# Tuning a minibinder against an AraC-like DNA-binding protein

The target is an AraC-like DNA-binding protein from Gillisia.

Target sequence: MANKELHIKNMVCDRCILSVREILQRNNIEFLNISLGTIELPNSIDLHQMEELQKEFKKVGFEILSEKNERIVKQIKAIILNEIFQKDSDTHQNLSVILTENLHFDYSHLSSIFSKTEGKSIQKYQNELKVERIKELLEYDELSISEIAHNLGFGSAAYLSTQFKNSTGITPSQYKRSQQGRNTLDAF

Starting binder sequence: MMTKAEIVAEYRRMAEEQRHQPPGQTYLARRRAFVARYLNPHDGETRQELILEMAAVAREHRRRMQ

All structures and binding effects here are computed predictions, not experimental measurements.

## 1. Glu45→Trp

In the starting binder, our first baseline, Glu45 on helix 3 forms a salt bridge with the target's Arg71. With tryptophan in its place, predicted binding drops sharply. The mutant cannot be placed reliably on the target, but losing the charge pair and adding a bulky ring are both plausible causes.

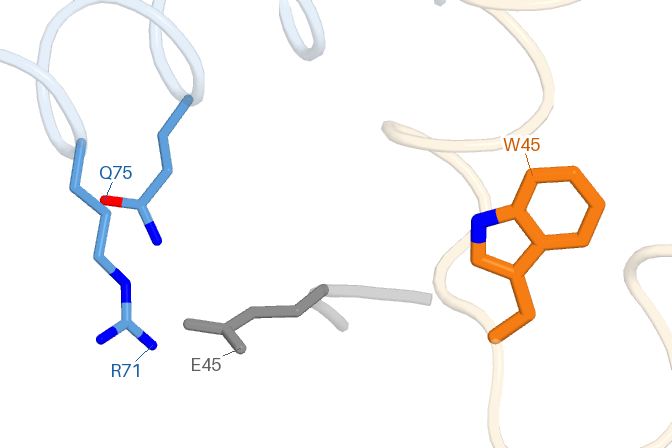
Glu45→Trp laid onto the baseline's pose near Arg71 and Gln75, with the old side chain gray, the new one orange and target residues blue. The close-ups each come from a single predicted structure, whose polar contacts are dashed; the text follows the consensus of the predictions, so the two can differ.

## 2. Leu28→Val

Leu28, on binder helix 2, rests against the target's Leu137, Glu142 and Leu143, and its backbone hydrogen-bonds to Glu142. The prediction for valine: worse. No dependable bound structure emerges. In this baseline at least, the interface may need leucine's longer reach toward the target's leucines.

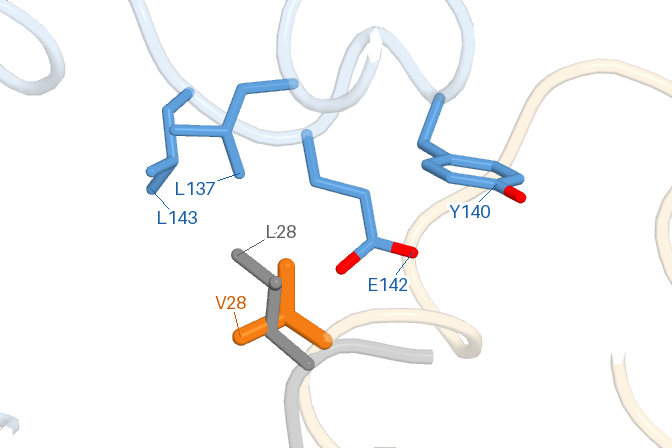
Leu28→Val beside the target's Leu137, Tyr140, Glu142 and Leu143.

## 3. Glu45→Gln

Glutamine keeps the shape of the binder's Glu45 but removes the charge that pairs with the target's Arg71. This mutant is predicted to lose affinity. Its placement is uncertain, though with both glutamine and tryptophan falling short, the negative charge probably matters here.

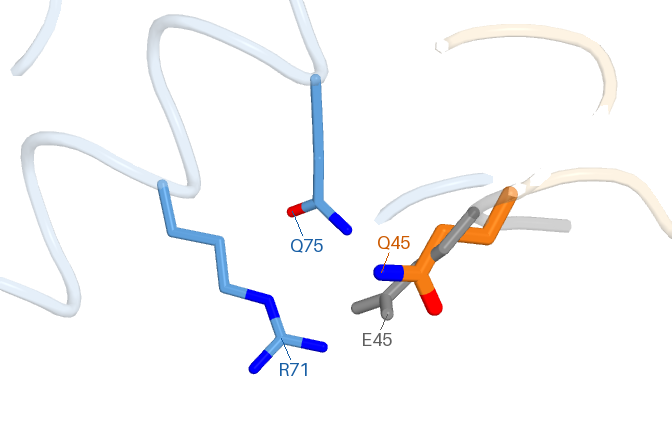
Glu45→Gln laid onto the baseline's pose, near the target's Arg71 and Gln75.

## 4. Ala58→Met

Ala58, on binder helix 3, makes no consistent contact with the target. There is reason to expect that methionine makes binding stronger. The binder shifts, and Met58 just grazes the target's Glu136. A longer side chain may begin to fill a gap, although so light a touch hardly explains the gain. This mutant becomes the baseline.

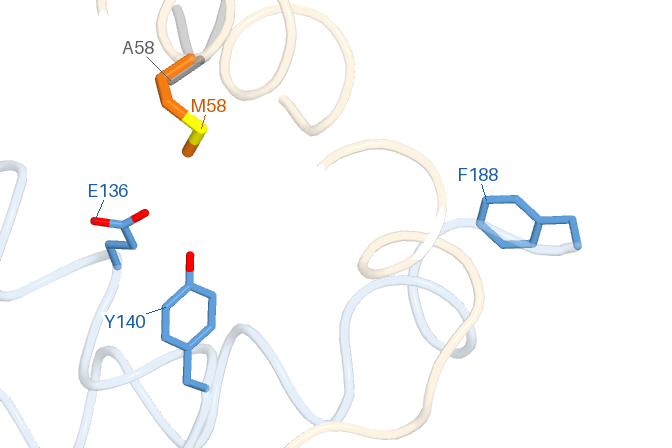
Ala58→Met with the target's Glu136, Tyr140 and Phe188.

## 5. Gln25→Met

Gln25 lies in the binder loop before helix 2 and has no lasting partner on the target. The binder with methionine here is predicted to underperform the baseline by a wide margin. It finds no convincing binding position, and the contacts do not explain the loss.

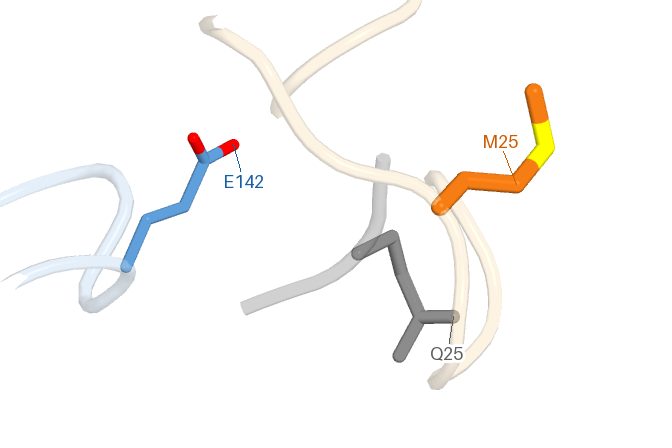
Gln25→Met near the target's Glu142.

## 6. Ile51→Leu

Ile51, on binder helix 3, sits against the target's Ala78, Leu81 and Asn82. With leucine, modelled binding holds about steady, so the baseline keeps isoleucine.

The binder shifts, and Leu51 meets Leu81, Phe85 and Gln86. The binder's Tyr11 gains a hydrogen bond to the target's Glu136, while its Arg19 and Ala15 backbone bond to Tyr140. Meanwhile, binder residues Leu39, Arg47 and Gln48 let go of Gln86, Asn82 and Gln75, respectively. The gains and losses seem to cancel.

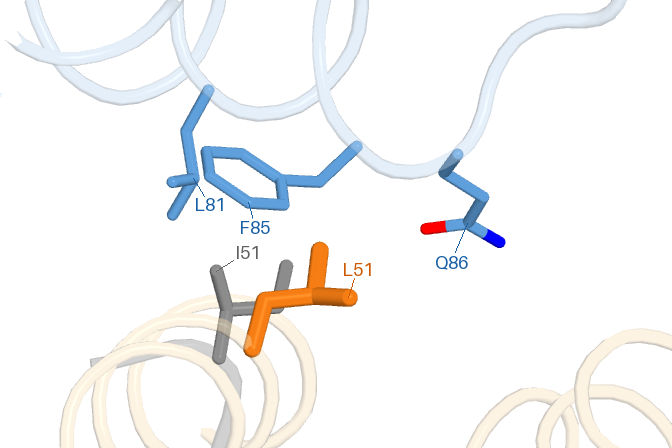
Ile51→Leu by the target's Leu81, Phe85 and Gln86, with the old binder laid onto the new pose.

## 7. Tyr27→Arg

Tyr27, on binder helix 2, leans on the target's Tyr140 and makes a backbone hydrogen bond to Glu142. The computed verdict on arginine: far worse. No trustworthy pose remains. Despite the target glutamates nearby, a flexible, positive side chain is apparently a poor substitute for a flat ring against Tyr140.

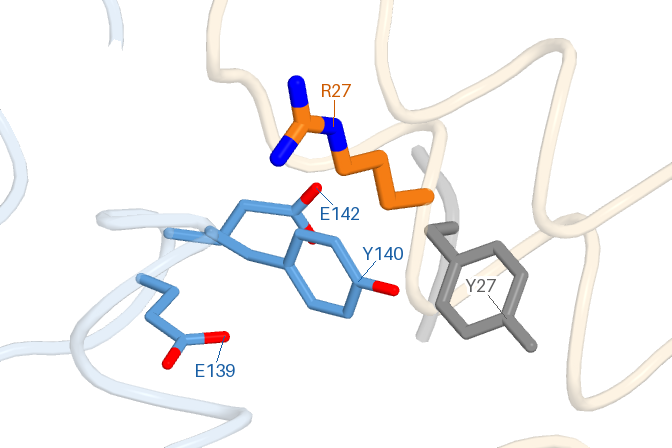
Tyr27→Arg with the target's Glu139, Tyr140 and Glu142.

## 8. Pro23→Met

Pro23 shares the binder loop with Gln25 and likewise has no stable target contact. The methionine mutant is expected to lose a great deal of affinity. Its bound position is unclear, so contacts offer no explanation. Proline restricts the backbone, and may hold the loop in a shape that positions helix 2.

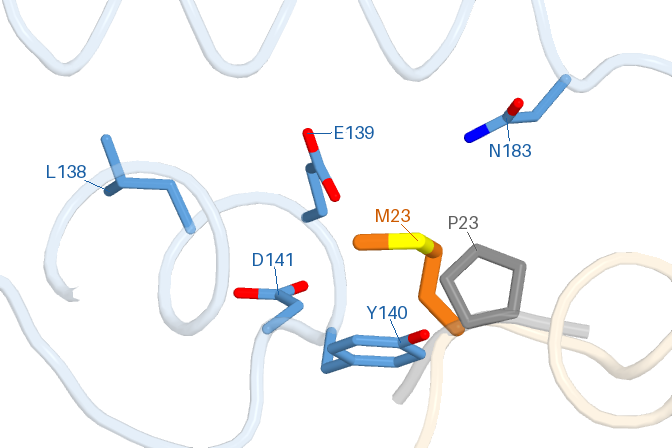
Pro23→Met near the target's Glu139, Tyr140, Asp141 and Asn183.

## 9. Met58→Ser

The binder's Met58 only brushes the target's Glu136. Swapping it for serine can be expected to weaken binding. Ser58 makes no consistent contact, just like the original alanine, which suggests that small side chains cannot span the gap. Methionine stays in the baseline.

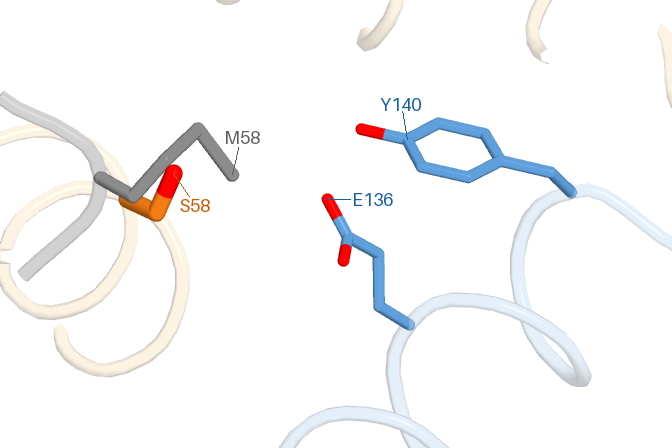
Met58→Ser with the target's Glu136 and Tyr140.

## 10. Ala55→Leu

Ala55, on binder helix 3, touches the target's Leu81. The binder with leucine here outbinds the baseline in the prediction, and the mutation is carried forward alongside Met58.

Leu55 reaches the target's Phe85 and Glu132 as the binder shifts. The binder's Arg19 and Ala15 backbone gain hydrogen bonds to the target's Tyr140, with Arg19 also lying against it, while binder residues Leu39, Arg47 and Gln48 release Gln86, Asn82 and Gln75. Ile51→Leu makes a similar trade without benefit, so the gain may come from the added nonpolar bulk against Phe85.

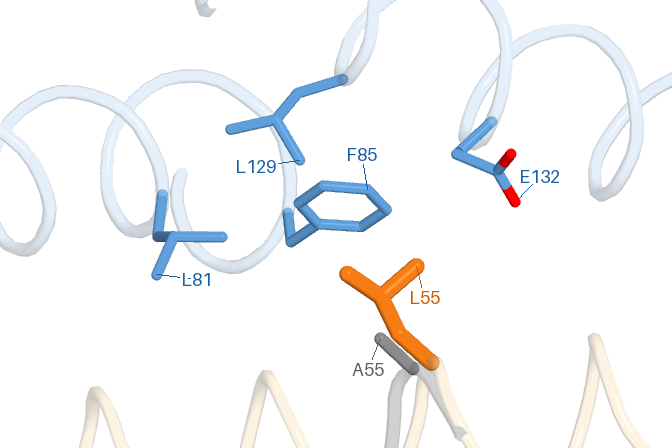
Ala55→Leu among the target's Leu81, Phe85, Leu129 and Glu132, with the old binder laid onto the new pose.

## 11. Met58→Leu

In the shifted baseline, the binder's Met58 lies against the target's Glu136 and Tyr140. With leucine, predicted binding rises, making this the new baseline.

Leu58 keeps only the Glu136 contact. Elsewhere, the binder's Arg62 settles against the target's Glu139, and its Leu55 leaves Glu132. Leucine probably supplies the reach that alanine and serine lack, with less flexibility to give up on binding than methionine.

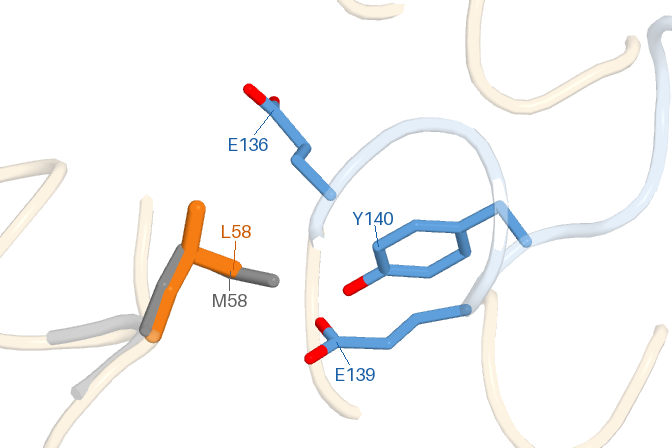
Met58→Leu beside the target's Glu136, Glu139 and Tyr140.

## 12. His20→Trp

His20, on binder helix 1, makes glancing contact with the target's Asn183. The predicted result for tryptophan: worse. Trp20 finds no steady partner, so its large ring seems to add nothing to the interface. The faint contact lost is not much of an explanation.

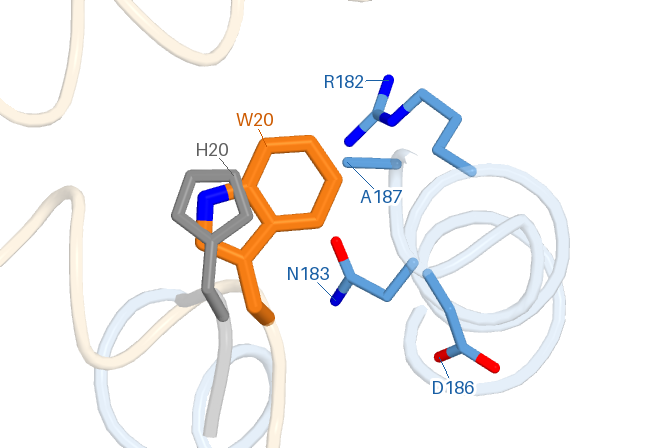
His20→Trp near the target's Arg182, Asn183, Asp186 and Ala187.

## 13. Ile51→Val

The binder's Ile51 now nestles against the target's Leu81 and Phe85. The valine mutant is predicted to roughly keep the baseline's affinity, and is not carried forward. Val51 touches Phe85 and Gln86, while the binder's Val35 and Asn40 lose their hold on Gln86. Since leucine is also tolerated, a branched hydrophobic side chain appears to be enough.

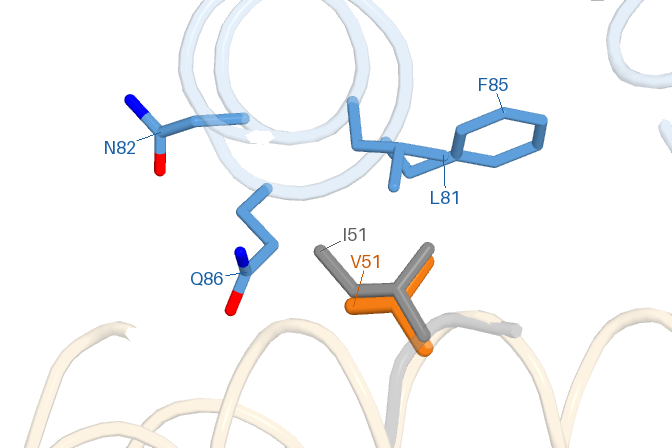
Ile51→Val with the target's Leu81, Asn82, Phe85 and Gln86.

## 14. Arg62→Phe

Arg62, on binder helix 3, forms salt bridges with the target's Glu132 and Glu139, lies along Lys135 and Glu139, and hydrogen-bonds to Tyr175. There is reason to expect weaker binding with phenylalanine.

The ring touches Lys135 and Glu136, and the binder's His61 picks up a hydrogen bond to Glu139. That is probably too little to replace a positive charge on this acidic patch.

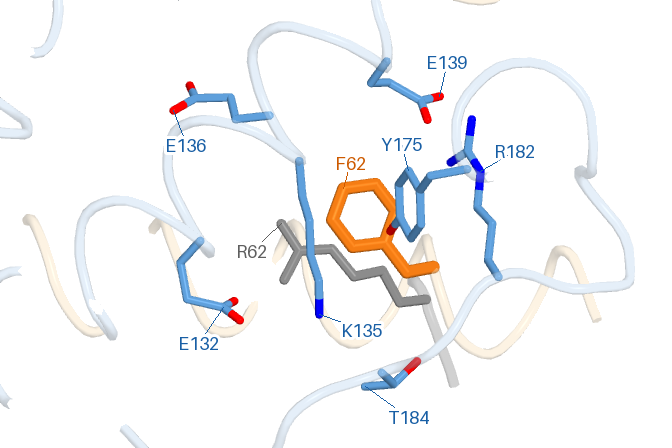
Arg62→Phe among the target's Glu132, Lys135, Glu136, Glu139 and Tyr175.

## 15. Leu28→Val

This mutation returns on a baseline carrying Leu55 and Leu58, where the binder's Leu28 still contacts the target's Leu137, Glu142 and Leu143. The binder with valine about matches the baseline in predicted binding, and leucine stays.

Val28 keeps the Leu143 contact and the backbone hydrogen bond to Glu142, but misses Leu137. Binder residues Arg31, Arg47 and Leu55 gain packing against the target's Arg133, Gln86 and Glu132, respectively. Better support elsewhere may let this baseline absorb a mutation that sets the starting binder back.

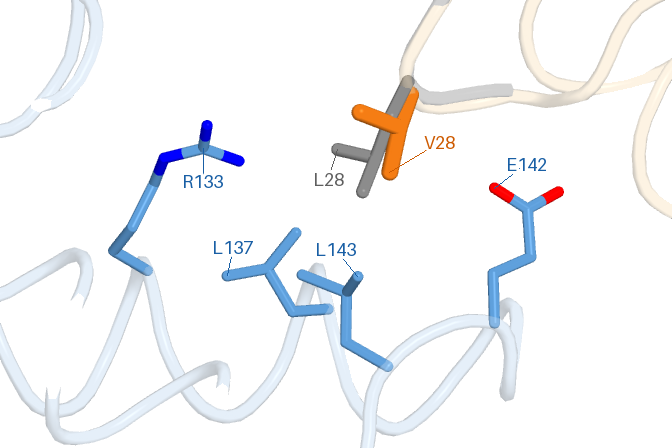
Leu28→Val beside the target's Arg133, Leu137, Glu142 and Leu143.

## What this target wants

The best design carries Ala55→Leu/Ala58→Leu. It is predicted to bind far better than the start, with a confidently modelled interface.

Final binder sequence: MMTKAEIVAEYRRMAEEQRHQPPGQTYLARRRAFVARYLNPHDGETRQELILEMLAVLREHRRRMQ

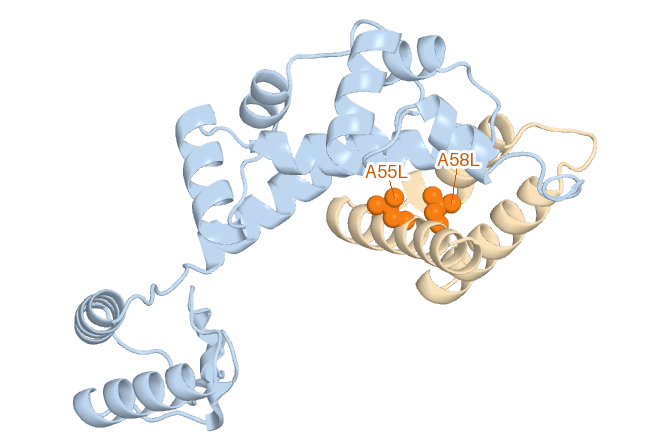
The final complex, with the target pale blue, the binder pale orange and the side chains of Ala55→Leu/Ala58→Leu as orange spheres.

On binder helix 3, the predictions favor medium-sized hydrophobic side chains: Leu55 against the target's Phe85, Leu58 against Glu136, and isoleucine, leucine or valine at 51. They also favor complementary charge, especially Arg62 facing the target's Glu132 and Glu139. Glutamate is preferred at 45 in the starting binder, although its salt bridge is absent from the final interface.

On helix 2, the predictions favor Tyr27's ring against the target's Tyr140 and leucine at 28 near Leu137 and Leu143, with valine tolerated in the final design. The binder's Arg31 and Arg32 pair with the target's Glu136 and Asp88, though no mutant tests them.

The changes to avoid, by these predictions, are small side chains at 55 and 58, arginine at 27, loss of charge at 45 or 62, and hydrophobic replacements such as tryptophan for His20 or methionine for Pro23 or Gln25, even though those residues make little or no contact with the target.